Reshaping a minibinder against a fimbrial protein

The target is a fimbrial protein from Erwiniaceae, or possibly one domain of it: MPLVKHCRKSRACVLLLAAAALNLTPSDADTLLLNFTAFLVNGTCEFNLDKSHMNLGTTLATEMAAHTLVNPQPFELEIKNCTIAGVSNPIIRISGQGEMLDKWVFRNSSSTAQNIGVMLVNSAVPPTYASRALSPSDDISLTETGGNIDNQKLPFYAGLTCGDATQCANARGGQVVASVTFTLDFL

The starting design is a minibinder of 63 residues: LYSYYSLSIEKVFQAYILPDGEDTPEARARAEAELAALAASTTPKKRLRLRNENGEEVEIELN

Predicted starting complex, target first:
């Protein structure tokens, strides 16, 4: 598709020759990159979250006890209408800034609280501190049938913790902010 | 030719921990207002990653 055939392309060429680099762009709109990739893996997926933000609330520093998961709240990652032709072993990978406080916790460096973070658990039922904390590069396997990922709701909980007694002794109040990325990937 | 597919979605978690001795209705209201303001100013991202046979990657930001 010669979008930039010639600057002679009168008024259809919104831009002159000097904008030859720009002239390549207007073929864009909705699928320019996909057109360049004529042999893309034939796959689309829809991730749905009820909300992209989750408020875990206001809590007292004195409620941050050692070995405690405070105020665990549920959320789901919904996967719909995925067609993943020619690949297998679809997984969800988890990433984000954080640190080890006996359990892995997610927290951005912009957080003002000290030794307090968000512990994530892959569970359909309310977890406890003893539950397995998700950490960066953890993989969550998905179910696939005939080159398609079945519609799935992946259950999670997010709660607050300061970790073990040593870590919690150094905990200080403030704001906790955690950005966590869920990536659909294939092995 | 692109033969690899990866889709990412970001979720942002927020909380406020009141310091010891600072639990008042006014402090709680202020904390909730800060969380609401941060939520309003934060835009979680969704991304698509493609990779060709040579391992060269392109990333597209989705809405």
């Amino acid at each position: 598709m010669p979008l930039v055939k010639h600057c002679r392309k009168s008024r259809a060429c919104v831009l002159l020759l000097a904008a030859a680099a720009l002239n390549l762009t207007p073929s864009d709109a909705d699928t320019l990159l996909l057109n360049f990739t004529a042999f893309l893996v034939n796959g689309t997926c829809e991730f749905n979250l009820d909300k992209s933000h989750m408020n875990l609330g206001t809590t007292l520093a004195t409620e941050m006890a050692a070995h405690t998961l405070v105020n665990p709240q549920p959320f789901e990652l919904e996967i719909k209408n995925c067609t993943i032709a020619g690949v297998s072993n679809p997984i969800i990978r988890i990433s984000g800034q954080g640190e080890m406080l006996d359990k892995w916790v997610f927290r951005n460096s912009s957080s003002t609280a000290q030794n307090i973070g968000v512990m994530l658990v892959n569970s359909a039922v309310p977890p406890t501190y003893a539950s397995r904390a998700l950490s960066p590069s953890d993989d969550i396997s998905l179910t696939e049938t005939g080159g398609n990922i079945d519609n799935q709701k992946l259950p999670f909980y997010a709660g607050l913790t300061c970790g073990d007694a040593t870590q919690c002794a150094n905990a200080r109040g403030g704001q906790v902010v955690a950005s966590v990325t869920f990536t659909l990937d294939f092995l | 030719l692109y033969s690899y597919y990866s889709l990412s979605i970001e979720k942002v978690f927020q909380a406020y921990i009141l310091p010891d001795g600072e639990d008042t209705p006014e402090a709680r209201a202020r904390a909730e207002a800060e969380l609401a303001a941060l939520a309003a100013s934060t835009t979680p991202k969704k991304r698509l990653r493609l990779r060709n046979e040579n391992g060269e990657e392109v990333e597209i930001e989705l809405n």

The site is long and made mostly of beta strands. The binder's first strand lies along it, forming backbone hydrogen bonds with the target's Gly174 to Leu184 stretch on one side and its Ser52 to Ala61 stretch on the other. A binder helix adds contacts nearby. All structures and binding effects described here are computed predictions, not measurements.

1. What does E10D + P19V + E32P do to the starting design? Prediction: the modelled interaction gets weaker. Binder Glu32 loses its hydrogen bonds to target Asn55 and Thr58 on becoming proline, which may also distort the helix. Asp10 trades contact with target Ser179 for a hydrogen bond to Thr181, while the binder's Val19 only grazes the surface. The proline is a plausible culprit, though it is not tested alone. The starting design remains the running best.

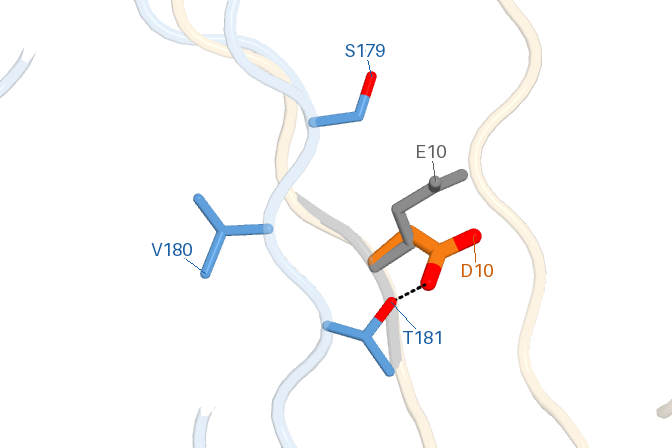
E10D beside target Ser179, Val180 and Thr181, with the old side chain in gray, the new one in orange and target residues in blue. These views use one predicted model apiece and draw its polar contacts as dashes; the text counts only contacts that most of the models share.

2. How does V12W fare? Prediction: it outperforms the starting design in silico. In the middle of the binder's first strand, valine rests against target His53. Tryptophan keeps that contact and the backbone hydrogen bonds, and also reaches target Val177 and Ser179. The broad ring probably helps by spanning the target strands on either side, even though binder Thr42 stops packing against target His53. This mutant becomes the running best.

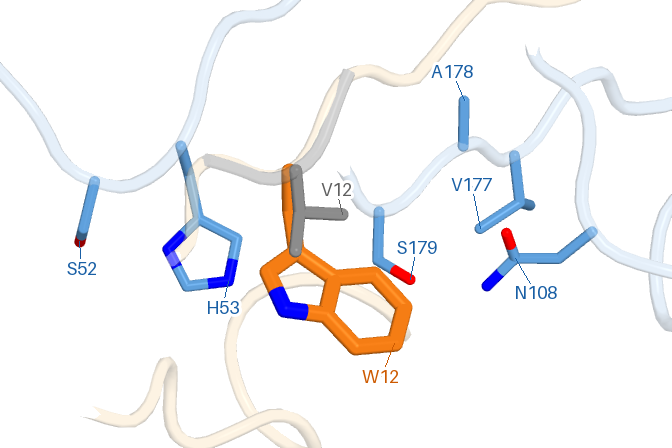
V12W with nearby target residues, including His53, Val177 and Ser179.

3. What follows from Y4H + Y5F + I9Q? Prediction: the modelled interaction gets stronger. Binder Gln9 lies against target Phe47 and Leu49, as isoleucine does, and its amide adds a hydrogen bond to the Leu49 backbone. At the start of the binder strand, His4 keeps a hydrogen bond to target Asp185 and exchanges tyrosine's packing for a bond to the Phe186 backbone. Binder Phe5 still touches target Phe186. The added hydrogen bonds may explain the gain, but no single change can be credited. All three are carried forward.

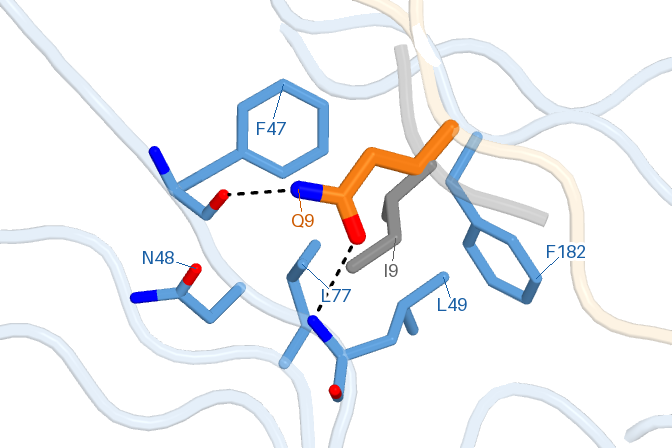
I9Q near target Phe47, Asn48, Leu49 and Phe182.

4. Does K11E + E34N + E61N shift the balance? Prediction: the modelled interaction is essentially unchanged. Reversing the charge at binder position 11 removes a salt bridge to target Asp50, a hydrogen bond to the Lys51 backbone and contact with Leu49 and Phe75. Glutamate retains the strand pairing and still touches target Met54 and Phe182, which may be enough. The other changes affect residues with little or no target contact. The running best stays.

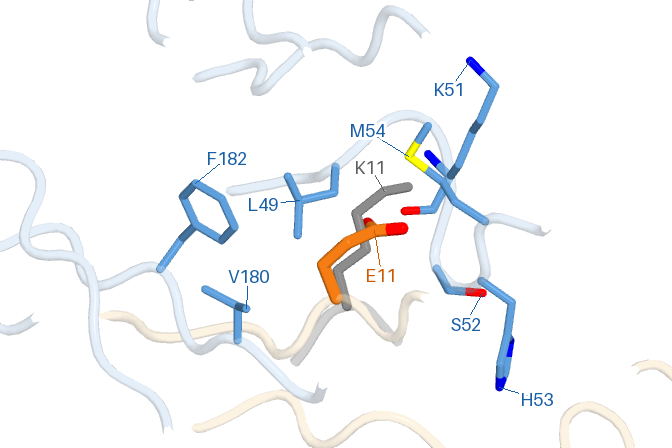
K11E among target Leu49, Lys51, Ser52, Met54 and Phe182.

5. What is the effect of F13I? Prediction: it performs about as well as the running best in silico. Binder Phe13 occupies a hydrophobic pocket. Isoleucine keeps target Met54, Val118 and Ala158 within reach and gains Leu56, but gives up packing against Phe75, Leu120, Ala178 and Val180. The pocket apparently accepts a smaller nonpolar side chain in place of a ring. The mutant is not adopted.

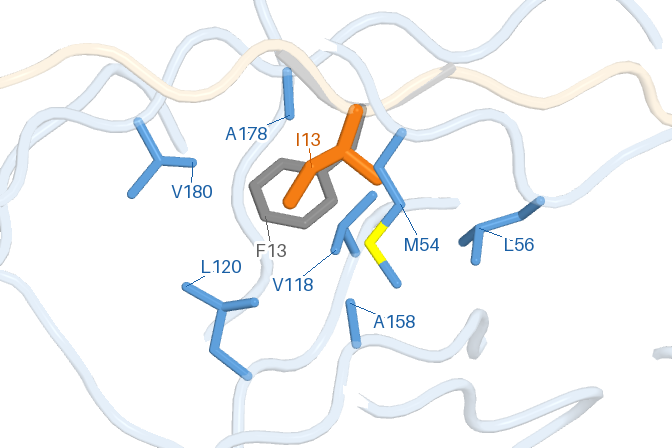
F13I surrounded by target Met54, Leu56, Val118, Leu120 and Ala158.

6. How does F5N + L7M + D20P compare? Prediction: this combination is expected to impair binding. Binder Phe5 lies against target Phe186, whereas the small, polar asparagine touches Leu40 instead. The binder's Met7 keeps contact with target Phe47 and adds Cys45, and Pro20 in the binder loop settles against target Ala61. Losing the aromatic pairing could be the cost, as could stiffening the loop. None of these changes is kept.

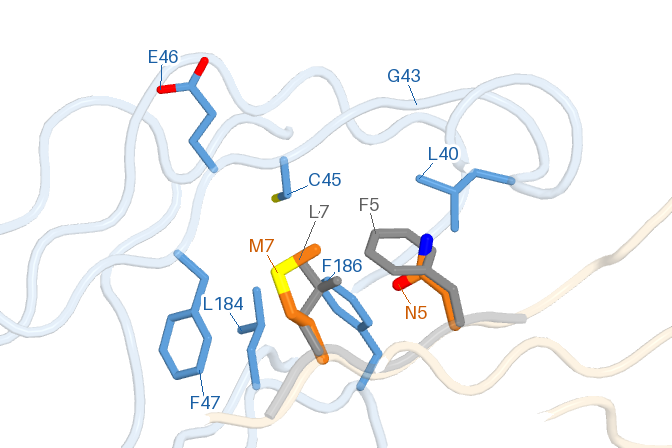
L7M and F5N with target Leu40, Cys45, Phe47 and Phe186.

7. What happens with S8Y + I17H + L48R? Prediction: the modelled interaction gets much weaker. Binder Ile17 nestles among target Ala61, Met64 and Ile116. Histidine stays in this area and forms hydrogen bonds with target Thr59, but its polar ring may suit the largely nonpolar surroundings poorly. In the binder's second strand, Arg48 loses leucine's contact with target Phe36, another possible cost. Binder Tyr8 adds contact with target Thr181, yet the mutant as a whole is dropped.

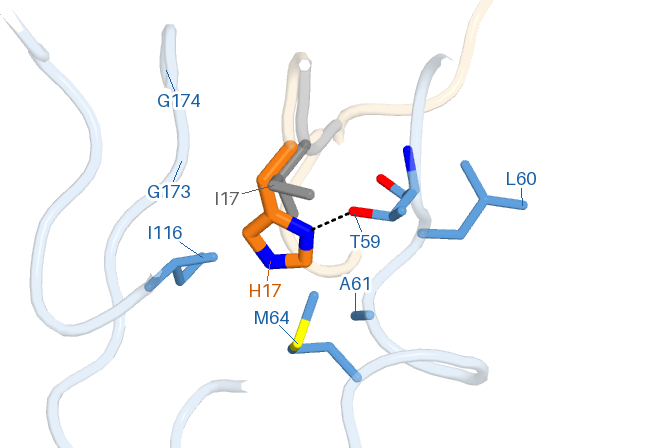
I17H near target Thr59, Ala61, Met64 and Ile116.

8. What does A31F do in the binder helix? Prediction: it underperforms the running best in silico. Alanine just brushes target Thr58, and the much larger phenylalanine still only skims Gly57 and Thr58. Neighbouring binder Glu32 loses its hydrogen bond to the target's Thr58 backbone, while binder Arg28 gains contact with that threonine. The ring seems to disturb its neighbours without finding a pocket, and Ala31 stays.

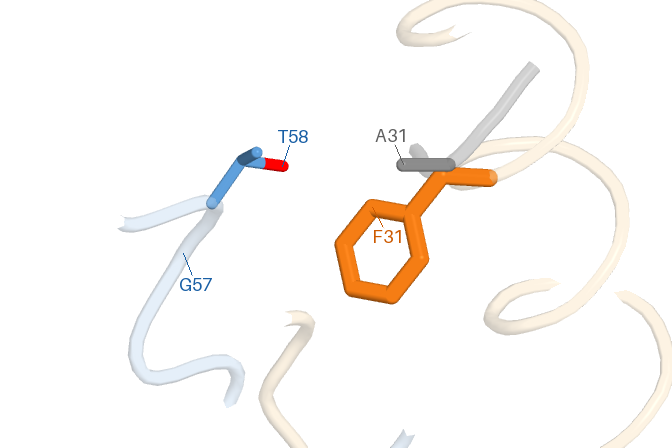
A31F next to target Gly57 and Thr58.

9. Does Q9N make a difference? Prediction: the modelled interaction holds steady. The shorter amide still lies against target Phe47 and Leu49, and its side-chain hydrogen bond moves from the backbone of Leu49 to that of Phe47. Either length appears able to find a partner along this target strand. The running best keeps Gln9.

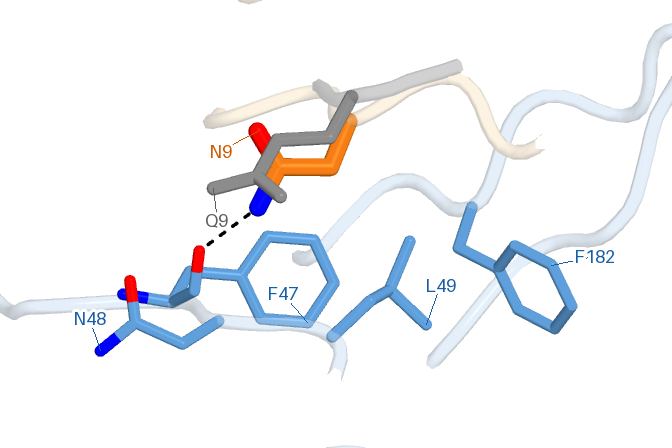
Q9N alongside target Phe47, Asn48, Leu49 and Phe182.

10. What about P19V on its own? Prediction: it roughly matches the running best in silico. This binder loop position has only glancing contact, with target Ala61 as proline and also Gly173 as valine. That suggests the first mutant's setback comes from E10D, E32P or both, although the background now differs. Pro19 is retained.

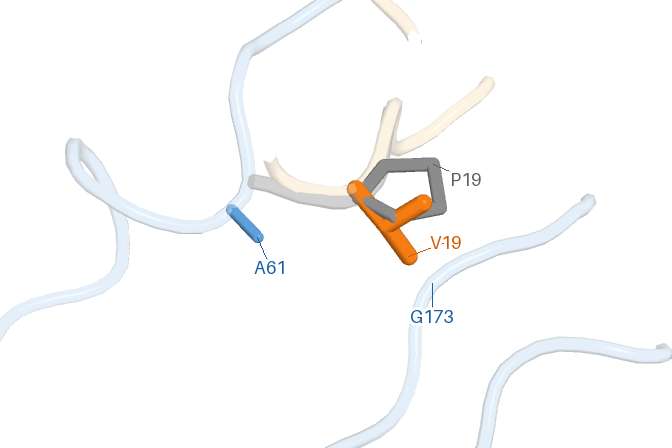
P19V beside target Ala61 and Gly173.

11. How does the interface respond to W12F? Prediction: binding is expected to stay about the same. Phenylalanine covers target His53, Val177 and Ser179 just as tryptophan does, and the backbone pairing persists. A single aromatic ring therefore seems sufficient to span these strands. Trp12 remains in the running best.

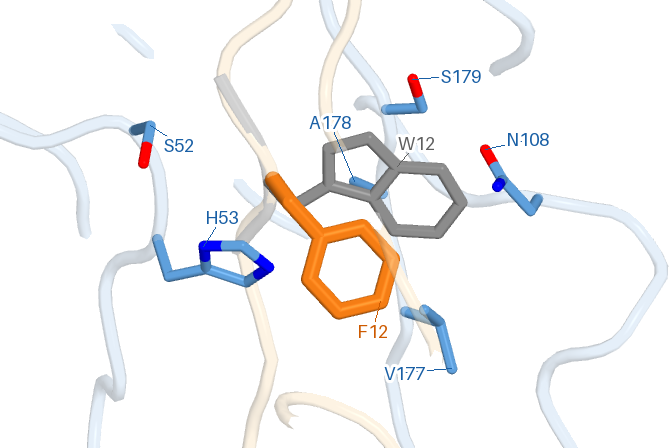
W12F with target Ser52, His53, Val177 and Ser179.

12. Where does I17S + L18E + N63Q lead? Prediction: it underperforms by a wide margin in silico. Binder Ser17 forms a hydrogen bond to target Thr59 but loses all of isoleucine's packing, including that with Met64 and Ile116. Binder Glu18 loses leucine's contact with target Thr58 and Leu60, plus the backbone bond to Ala61. Since binder position 63 has no lasting target contact either way, the likely cause is the loss of hydrophobic anchoring at the strand's end. The mutant is set aside.

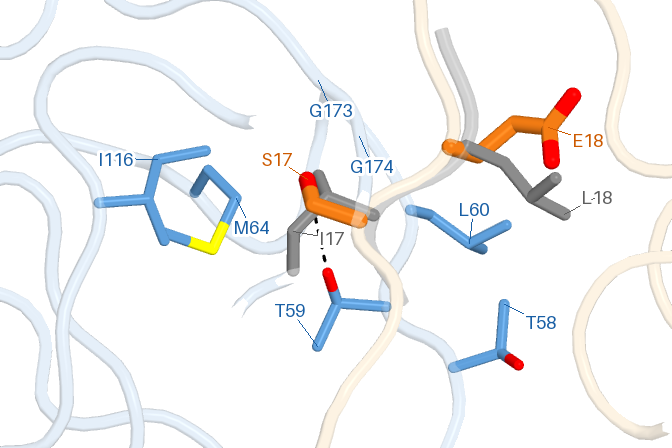
I17S and L18E near target Thr58, Thr59, Leu60, Met64 and Ile116.

13. What comes of F13L + L18M + L35S? Prediction: the modelled interaction is about as strong as before. Binder Leu13 touches less of the pocket than phenylalanine but still reaches target Met54, Val118 and Val180. The binder's Met18 reproduces leucine's contacts, and Ser35 in its helix replaces packing against target Gln175 with a hydrogen bond. Keeping positions 13 and 18 nonpolar probably explains the tolerance. The running best is unchanged.

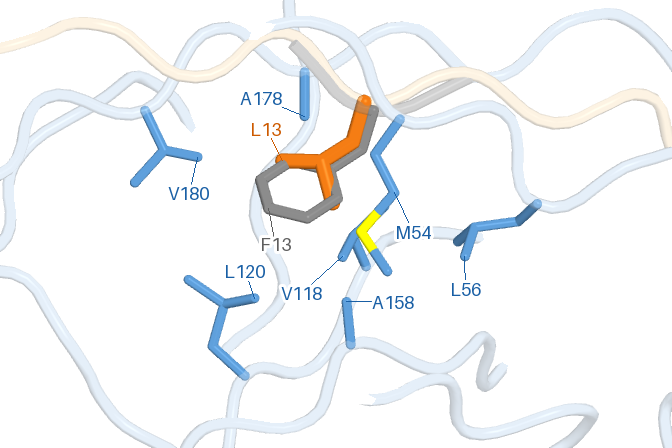
F13L among target Met54, Val118, Leu120 and Val180.

14. How does W12Y + A15G + E61Q perform? Prediction: it is level with the running best in silico. Binder Tyr12 keeps tryptophan's contacts, again suggesting that various aromatics serve here. Gly15 gives up alanine's packing against target Leu56 and Leu160 but preserves backbone pairing with Val176. Binder position 61 stays out of the interface. These changes are not carried forward.

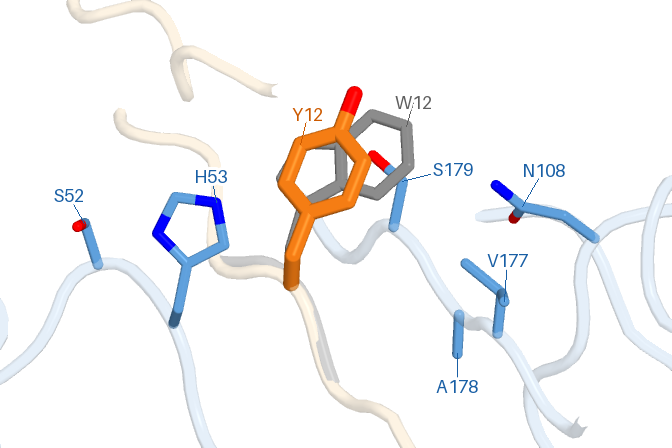
W12Y near target His53, Val177 and Ser179.

15. What does F13I + Q14M + L38I do? Prediction: this set is expected to improve binding. Binder Met14 keeps glutamine's backbone hydrogen bonds and lays its flexible, nonpolar side chain against target His53. The binder's Ile13 contacts target Leu56, Val118 and Ala158, and its Ile38 touches target Val177 as leucine does. Because F13I alone makes little difference, the gain plausibly involves Q14M, L38I or their interplay with it. All three enter the running best.

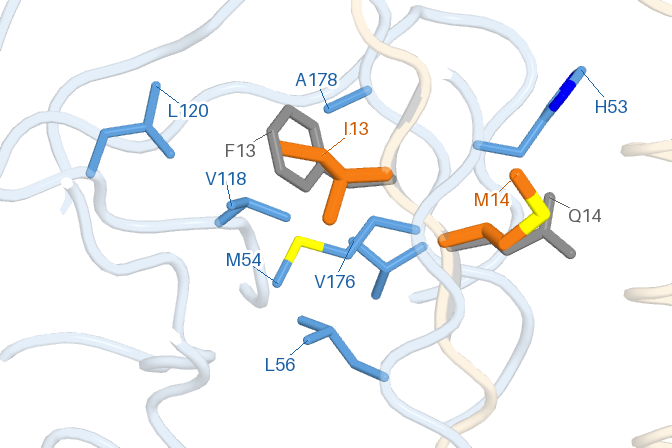
F13I and Q14M with target His53, Met54, Leu56 and Val118.

16. What is the outcome of F5Y + S6H + A15H? Prediction: the modelled interaction becomes far weaker. Binder Ala15 points its methyl group at target Leu160. Histidine adds packing and hydrogen bonds along target Leu56 to Thr59, but these extra contacts may reflect crowding in a tight space. Meanwhile, binder Tyr5 loses contact with target Gly43 and Thr44, and binder His6 gains a hydrogen bond to target Asp185. The effects cannot be separated, and the running best stands.

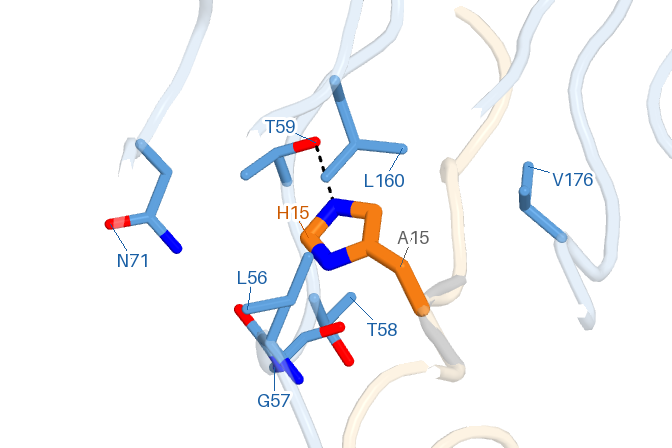
A15H beside target Leu56, Gly57, Thr58, Thr59 and Leu160.

17. How does K11Y + L35M + P44T turn out? Prediction: it underperforms in silico. Binder Tyr11 touches more of the target, adding Lys51 to His53, but loses lysine's hydrogen bond to the Lys51 backbone. Binder Met35 sits more firmly on target Asn55 and Gly57. In the binder loop, Thr44 gains a hydrogen bond to the target's Ser52 backbone and loses proline's contact with His53. These mixed contacts do not clearly explain the decline. The changes are discarded.

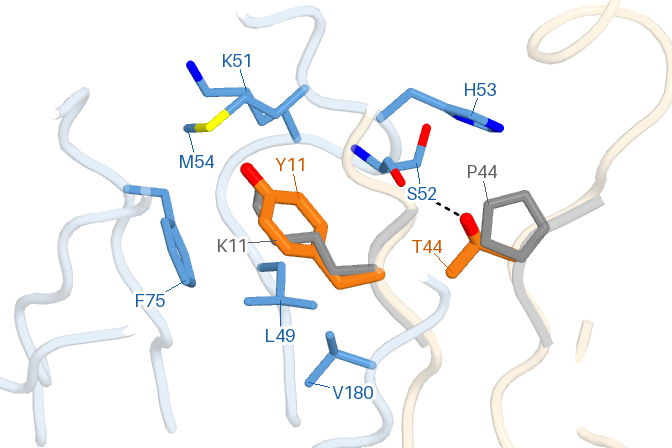
K11Y and P44T near target Leu49, Lys51, Ser52, His53 and Phe75.

18. What results from S6V + A15K + Y16W? Prediction: it is expected to impair binding severely. Binder Val6 keeps contact with target Asp185, and binder Trp16 retains tyrosine's contacts while adding target Thr58. The binder's Lys15 puts a long, charged side chain against target Leu56, Thr59 and Leu160. Binder Met14 also loses contact with target His53, and binder Glu32 its hydrogen bond to target Asn55. Bulk at position 15 is again a suspect, though not isolated. The running best holds.

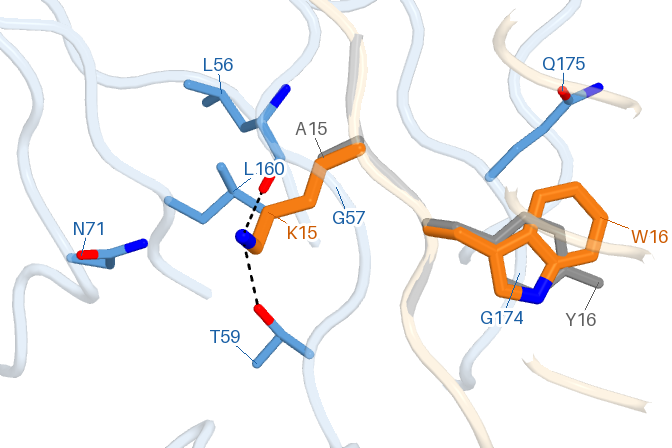
A15K and Y16W with target Leu56, Thr59, Leu160 and Gln175.

The best design overall is mutant 15, which carries Y4H + Y5F + I9Q + V12W + F13I + Q14M + L38I. It far outperforms the starting design in silico, and its interface is predicted with confidence.

Its sequence is: LYSHFSLSQEKWIMAYILPDGEDTPEARARAEAELAAIAASTTPKKRLRLRNENGEEVEIELN

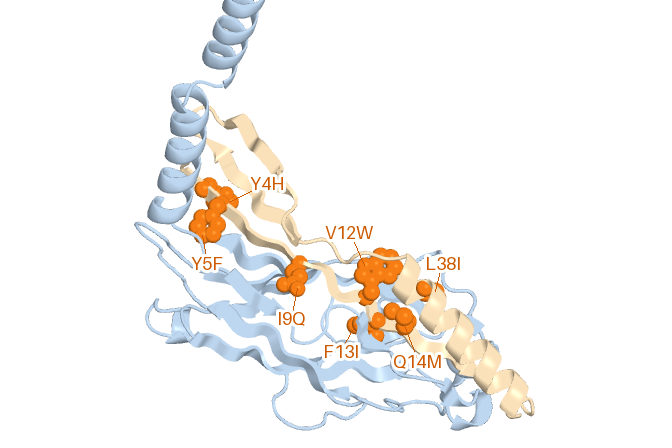
The whole final complex, with the target in pale blue, the binder in pale orange and side chains that differ from the start as orange spheres.

So what does this target want? The predictions favor a long binder strand, roughly positions 4 to 18, paired through its backbone with target strands on both sides. The clearest side-chain gain is an aromatic at binder position 12, spanning target His53, Val177 and Ser179. Binder position 13 suits a hydrophobic residue, with Phe, Ile and Leu faring similarly. The predictions also favor a small residue at 15, Ala or Gly, and nonpolar anchors at the strand's end: Ile at 17 and Leu or Met at 18.

Other preferences rest mainly on grouped changes. In the binder, His4, Phe5 and an amide at 9 that reaches the target backbone accompany one predicted gain, and Met14 and Ile38 accompany another. A positive charge at 11 appears dispensable.

The largest predicted losses come in mutants with bulky residues at binder position 15 or polar replacements at 17 and 18, so these are the first things to avoid, even though each comes with other changes. Phe31 in the helix is also disfavored, as are the combinations containing Pro32, Asn5 or Tyr11. Extra contacts alone are a poor guide: the predictions favor side chains whose size and polarity match the space they occupy.